Minibinder variants against a Rhodobacterales nitrate reductase

A proline in a loop marks one edge of this site on nitrate reductase from Rhodobacterales. The rest of the site includes leucines and threonines on strands, neighbouring loop residues, and arginines on a helix. The sequence may cover only one domain of the enzyme.

Target sequence: MSYAAQIKGKAATLWHIQRVRRMVREMAGAGQLALITVVELDCKDPSCPGPATQITILGPDLVRRNFSIHLPVHAIRTADLSAIRT

Starting binder, 84 residues: SRREMAKAVALAKRAIRAAARGGDVRDIVGAAQAIIIEVREYKHDGRFKRQMKRAARRGLRILRHSPRDAEFKRLMREILRILN

Predicted structure:
Amino acid sequence: MSYAAQIKGKAATLWHIQRVRRMVREMAGAGQLALITVVELDCKDPSCPGPATQITILGPDLVRRNFSIHLPVHAIRTADLSAIRT
Amino acid sequence: SRREMAKAVALAKRAIRAAARGGDVRDIVGAAQAIIIEVREYKHDGRFKRQMKRAARRGLRILRHSPRDAEFKRLMREILRILN
Repeated sequence: MSYAAQIKGKAATLWHIQRVRRMVREMAGAGQLALITVVELDCKDPSCPGPATQITILGPDLVRRNFSIHLPVHAIRTADLSAIRT
Repeated sequence: SRREMAKAVALAKRAIRAAARGGDVRDIVGAAQAIIIEVREYKHDGRFKRQMKRAARRGLRILRHSPRDAEFKRLMREILRILN
């Protein structure tokens, strides 16, 4: 794998991380003081086609709400985030 | 964005106050871990850098003699390292 291909792969992953973060922010509702993080992690669950995505929502109460989606970040769509809508 | 940077600074200040009041160590450490991701994202923004460094230094000063907050303090030092 070339150095250029590695850089493009990392840039694409970062773009999808930011995309998912924006989607979660929209679903979490306007006006809520919340910090949203999205990371892609190795997934050892047989149901994962590859890495999994971990989403954390940290509100002003300092309680972290964690959501694990058994999809790589590039595959996440709005329907996959329905559990966050509370 | 400017809004997300302000949220991260505000939540860092809240975490420091919670630690000073003897709040739940796991929640406080978890908050710091989430904040560090934002610090890496926005570390080149001059205003964010100044505000977050100020908060981290103040947190370390307030919690200087709090051994129960050792991991939170380590994370505050890590923030200062990233922003150096």

On the binder's first helix, E4, K7, L11 and R14 face target R25, L33, L35, L58 and P60. On its second, A31, I37 and E38 face target R21, L35, T37, L58 and L62. Every structure and effect on binding here is a computed judgement, not a measurement. Each trial is compared with the parent sequence, meaning the best design so far.

1. After E38A, the predicted affinity for the target is lower. Binder E38 forms a salt bridge with target R21 and rests against target L35, while the alanine variant has no reliable placement. Losing the charge pair may be the cost in this particular sequence. The parent sequence stays.

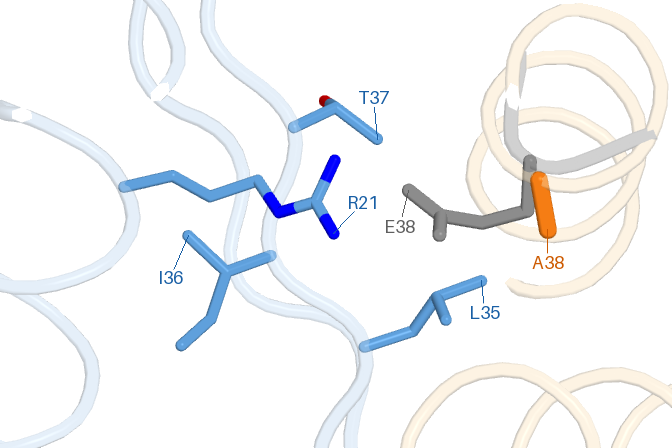
E38A is overlaid on the parent's pose near target R21, L35 and T37, with the old side chain gray, the new one orange and target residues blue. The close-ups each come from a single predicted structure, whose polar contacts are dashed; the text follows the consensus of the predictions, so the two can differ.

2. As a variant of the parent sequence, A15W is a weaker predicted binder. Binder A15, on the first helix, only grazes target L62, and with tryptophan the complex cannot be modelled with confidence. The indole ring probably needs more room than this loop leaves. Alanine stays.

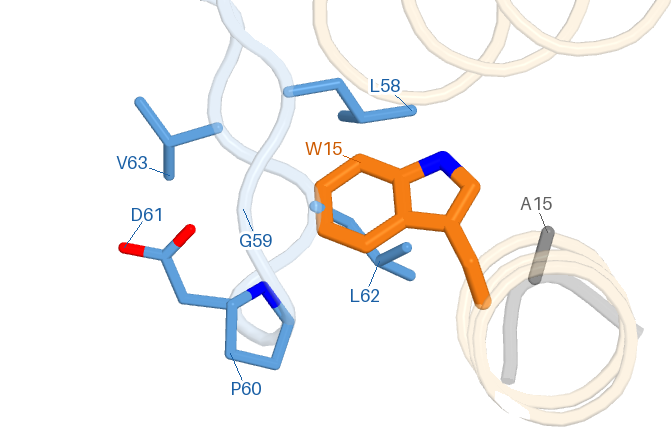
A15W is overlaid on the parent's pose beside target residues L58 through V63.

3. After A15I, the binder is expected to bind more loosely. The light contact with target L62 again gives way to an uncertain pose. Isoleucine is usually a good partner for leucine, so the difficulty may be its size or its β-branching, which suits a helix less well. The mutation is dropped.

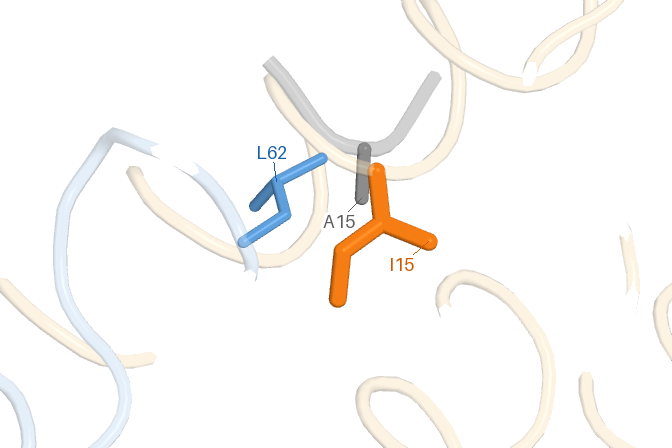
A15I is shown with target L62.

4. The A8Q variant, modelled with the target, is seemingly a weaker binder. Binder A8, on the first helix, brushes target L35, and no dependable pose emerges with glutamine. A longer, polar side chain plausibly fits badly against that nonpolar strand residue. A8 is kept.

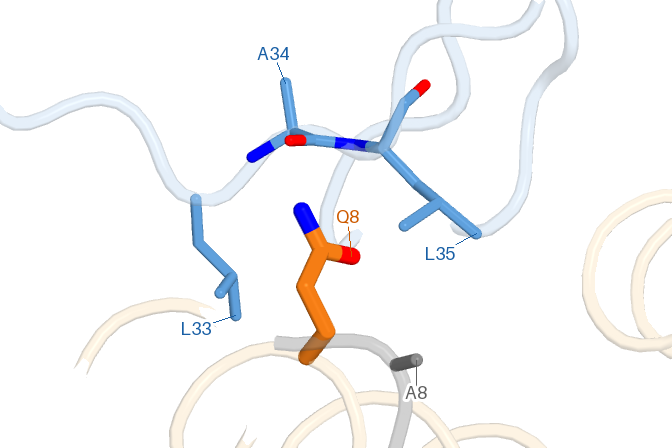
A8Q is overlaid on the parent's pose near target L33, A34 and L35.

5. Should the binder carry K7L, its affinity is predicted to rise. Binder K7 lies against target L33 but holds its positive charge close to target R25. Leucine keeps the L33 contact without that repulsion, a likely reason for the gain. Binder R3 now settles against target R25, so some like-charge proximity is evidently tolerated. K7L enters the parent sequence.

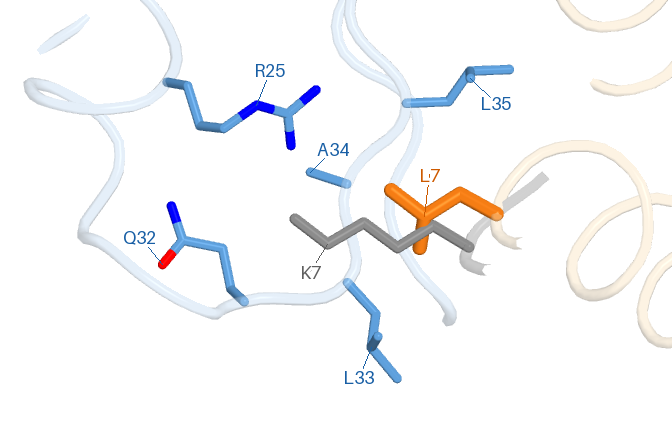
K7L is shown with target R25, Q32, L33 and L35.

6. The binder is altered by E38D, and its predicted grip loosens. Binder E38 pairs with target R21 and touches target L35 and T37, whereas the shorter aspartate finds no lasting partner. Binder R3 also stops packing against target R25, and binder G30 and Q33 lose their hydrogen bonds to target R64. Aspartate may leave a charge beside the strand without reaching the arginine. It is not retained.

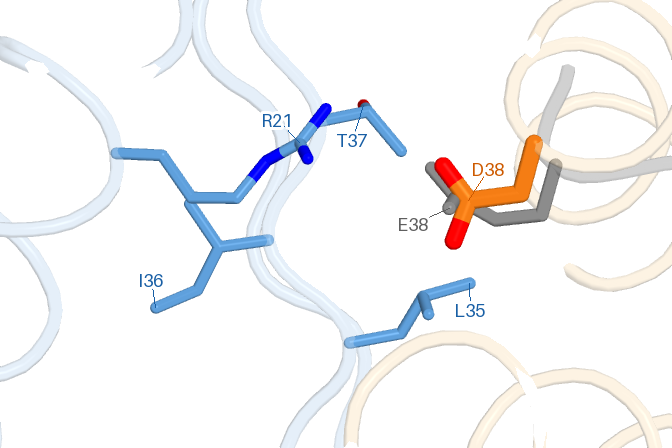
E38D is shown with target R21, L35, I36 and T37.

7. After R14M and A15F together, the computed affinity is much lower. In the parent sequence, binder R14 rests on target P60 and binder A15 now sits against target L62. The double variant has no trustworthy pose. Phenylalanine fits the earlier trouble with bulk at position 15, but the effects of the two mutations cannot be separated. Both are dropped.

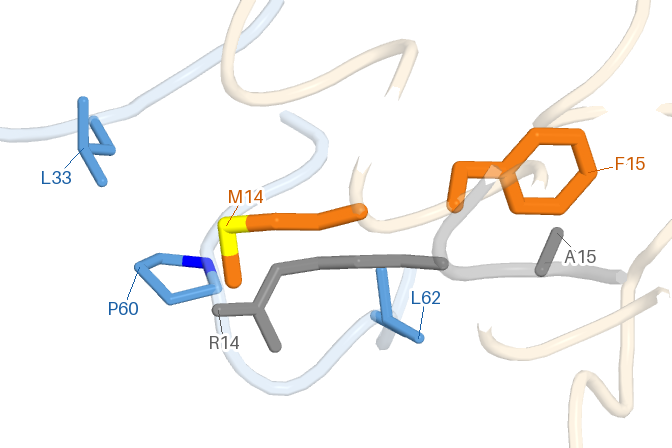
R14M and A15F are shown with target L33, P60 and L62.

8. As a variant of the parent sequence that now carries L7, A15W is a far weaker predicted binder. Alanine's packing against target L62 is replaced by an unresolved binding mode. The improvement at binder position 7 apparently makes no room for a large ring further along the helix. A15 remains.

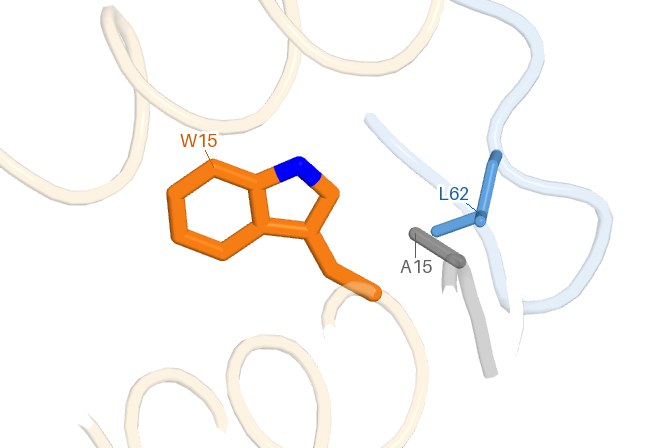
A15W is shown with target L62.

9. After R14E, the binder is predicted to bind much more loosely. Binder R14 lies against target P60, and the glutamate variant cannot be placed reliably. Arginine offers a long aliphatic stem for the proline ring and hydrogen-bond donors for nearby backbone carbonyls. Glutamate is shorter and reverses the charge, and either difference could matter. R14 is kept.

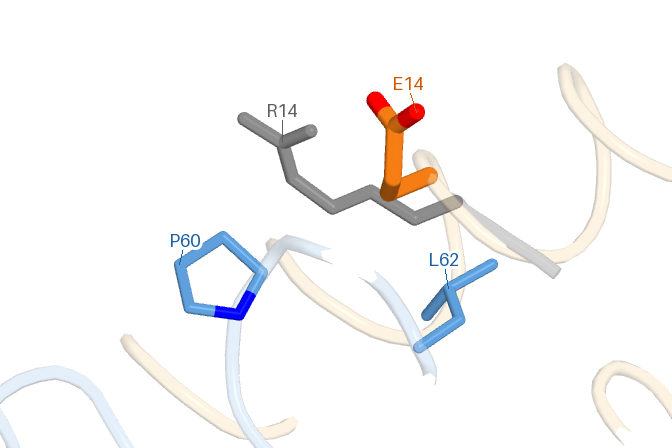
R14E is shown with target P60 and L62.

10. The variant with L11V and E41P, modelled in the complex, seems about as good a binder. Valine keeps binder L11's contacts with target L35 and L58. On the second helix, proline gives up binder E41's hydrogen bond to target Q18 and salt bridge with target R21. Binder G30 also loses its backbone hydrogen bond to target R64, and binder A31 comes away from target L58 and L62. The contacts do not explain why these losses cost so little. Neither mutation is carried forward.

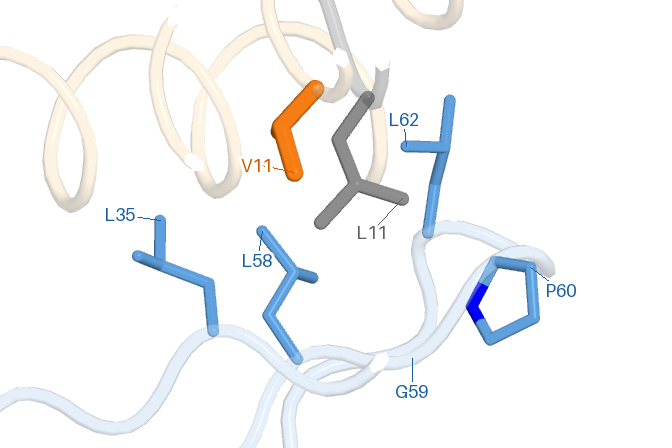
L11V is shown with target L35, L58, P60 and L62.

11. Should the binder carry R14S and G30Q, its affinity is expected to fall sharply. In the parent sequence, binder R14 covers target P60, and the backbone of binder G30, on the second helix, hydrogen-bonds to target R64. No convincing complex emerges for the variant. Serine may be too short for the proline, or glutamine may crowd the arginine, and this trial cannot tell which. Both are discarded.

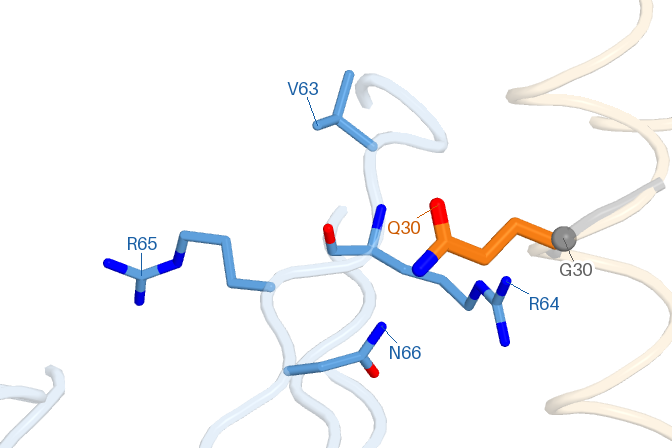
G30Q is overlaid on the parent's pose near target V63, R64, R65 and N66.

12. The binder is altered by E4W, which loosens its predicted grip. Binder E4, early in the first helix, lies against target R21 and forms salt bridges with target R21 and R25. With tryptophan, the pose is uncertain. An acid probably suits these arginines better than a bulky neutral ring does. E4 stays.

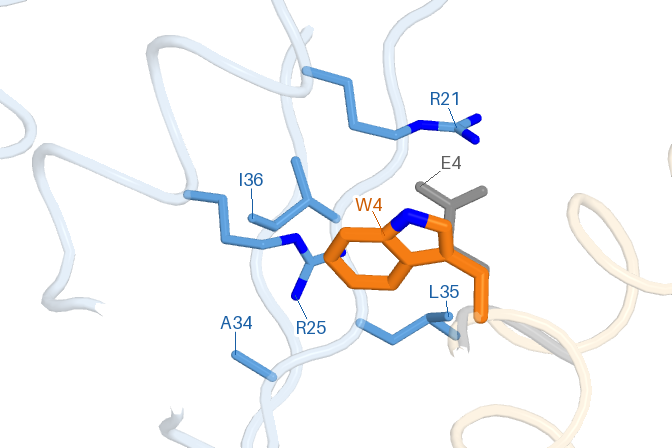
E4W is overlaid on the parent's pose near target R21, R25, L35 and I36.

13. After E38A, now made alongside L7, the predicted affinity is much higher. Alanine gives up the salt bridge with target R21 and the contact with target T37 but still meets target L35. Binder E4 gains packing against that leucine and a hydrogen bond to the backbone of target I36. Binder R3 gains a hydrogen bond to target Q32, while binder G30 loses its bond to target R64. The small side chain may let the first helix seat more closely. The same mutation is unfavourable in trial 1, and the two backgrounds differ only by K7L, so its predicted benefit depends on position 7. E38A joins the parent sequence.

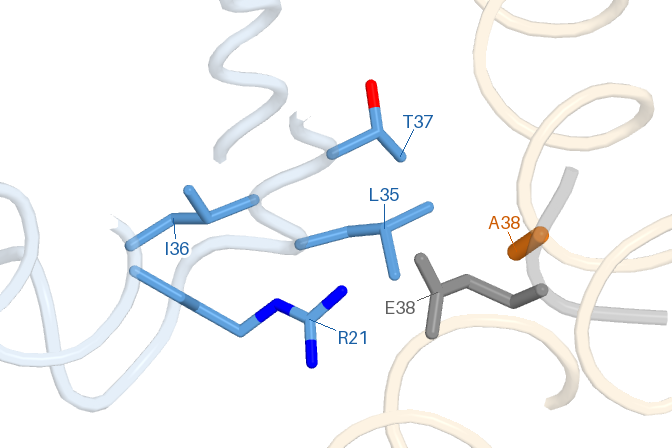
E38A is shown with target R21, L35, I36 and T37.

14. As a variant of the parent sequence, R3L is predicted to be about equally effective. Binder R3 hydrogen-bonds to target Q32 and leans on target R25 despite their like charges. Leucine only skims that arginine. Relief from repulsion may roughly offset the lost contacts. R3 is retained.

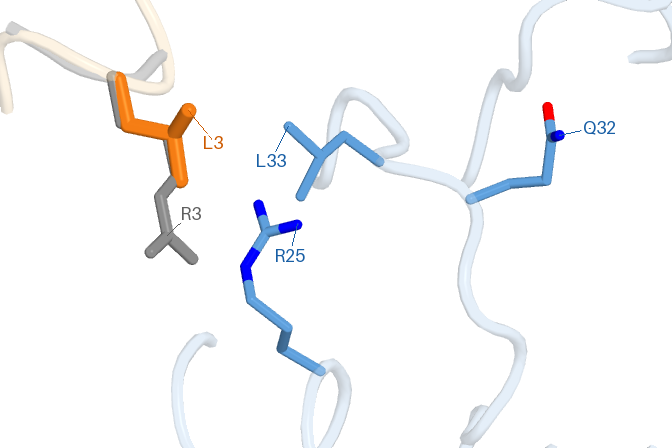
R3L is shown with target R25, Q32 and L33.

15. After A31L, the binder is expected to bind far more loosely. Binder A31, on the second helix, nestles against target L58 and L62, and the leucine variant yields no credible pose. The surroundings are hydrophobic, but alanine seems to fill the available space, so a larger side chain may hold the helix off the target. A31 stays.

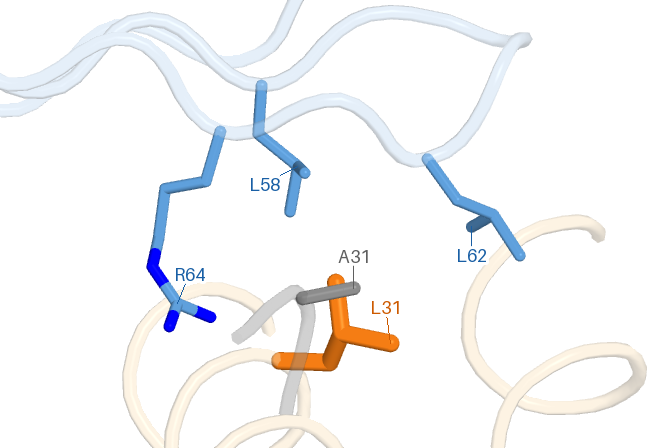
A31L is shown with target L58, L62 and R64.

16. The variant with D27R and I37L, modelled with the target, is seemingly a stronger binder. Both positions lie on the second helix. Binder D27 hardly reaches target L62 and V63, whereas arginine lies against both. Binder L37 keeps isoleucine's contact with target T37 and adds target T56. Wider packing probably explains the gain, though neither mutation can be credited alone. Both are carried forward.

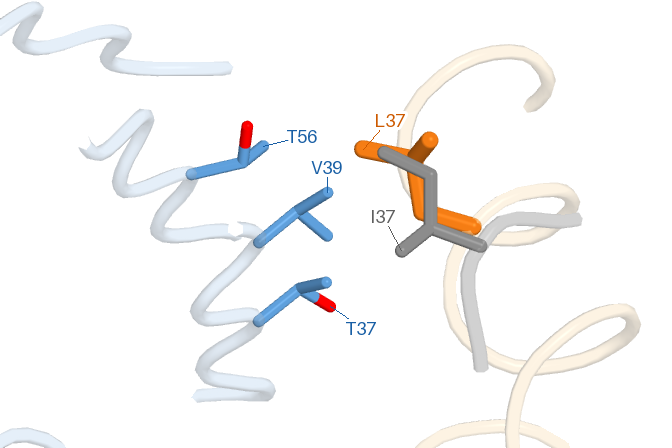
I37L is shown with target T37, V39 and T56.

The best design of the series carries K7L, D27R, I37L and E38A. It is predicted to bind far better than the start, and its interface is modelled with confidence.

Final binder sequence: SRREMALAVALAKRAIRAAARGGDVRRIVGAAQAIILAVREYKHDGRFKRQMKRAARRGLRILRHSPRDAEFKRLMREILRILN

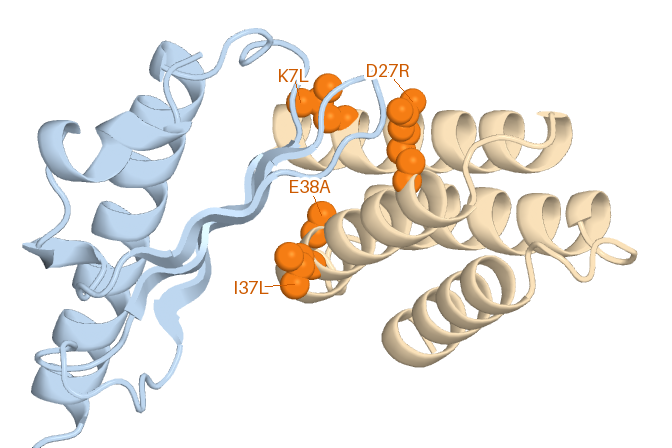
The whole final complex is shown with the target pale blue, the binder pale orange and the side chains that differ from the start as orange spheres.

The predictions favor a close nonpolar fit over target L33, L35, L58 and L62. Binder L7, L11 and I35 supply the larger side chains, with leucine preferred to lysine at position 7 and valine tolerated at 11 when tested with E41P. Around them, alanine is favored at binder positions 8, 15 and 31, where every larger replacement tried lowers predicted binding. Position 38 also favors alanine, but only with L7 in place. Aspartate there is best avoided.

At the edges, the predictions favor an acid at binder position 4, facing target R21 and R25, and arginine at binder position 14, against target P60. Tryptophan at the former and glutamate at the latter are both disfavored. Binder R27 and L37, taken together, extend the packing to target V63 and T56. In the final model, binder E41 and Y42 also engage target R21, and binder Q33 hydrogen-bonds to target R64, though none is tested alone. Overall, the predictions favor small side chains where the helices lie close to the target, longer ones where there is a gap to span, and charges judged in the context of the whole sequence.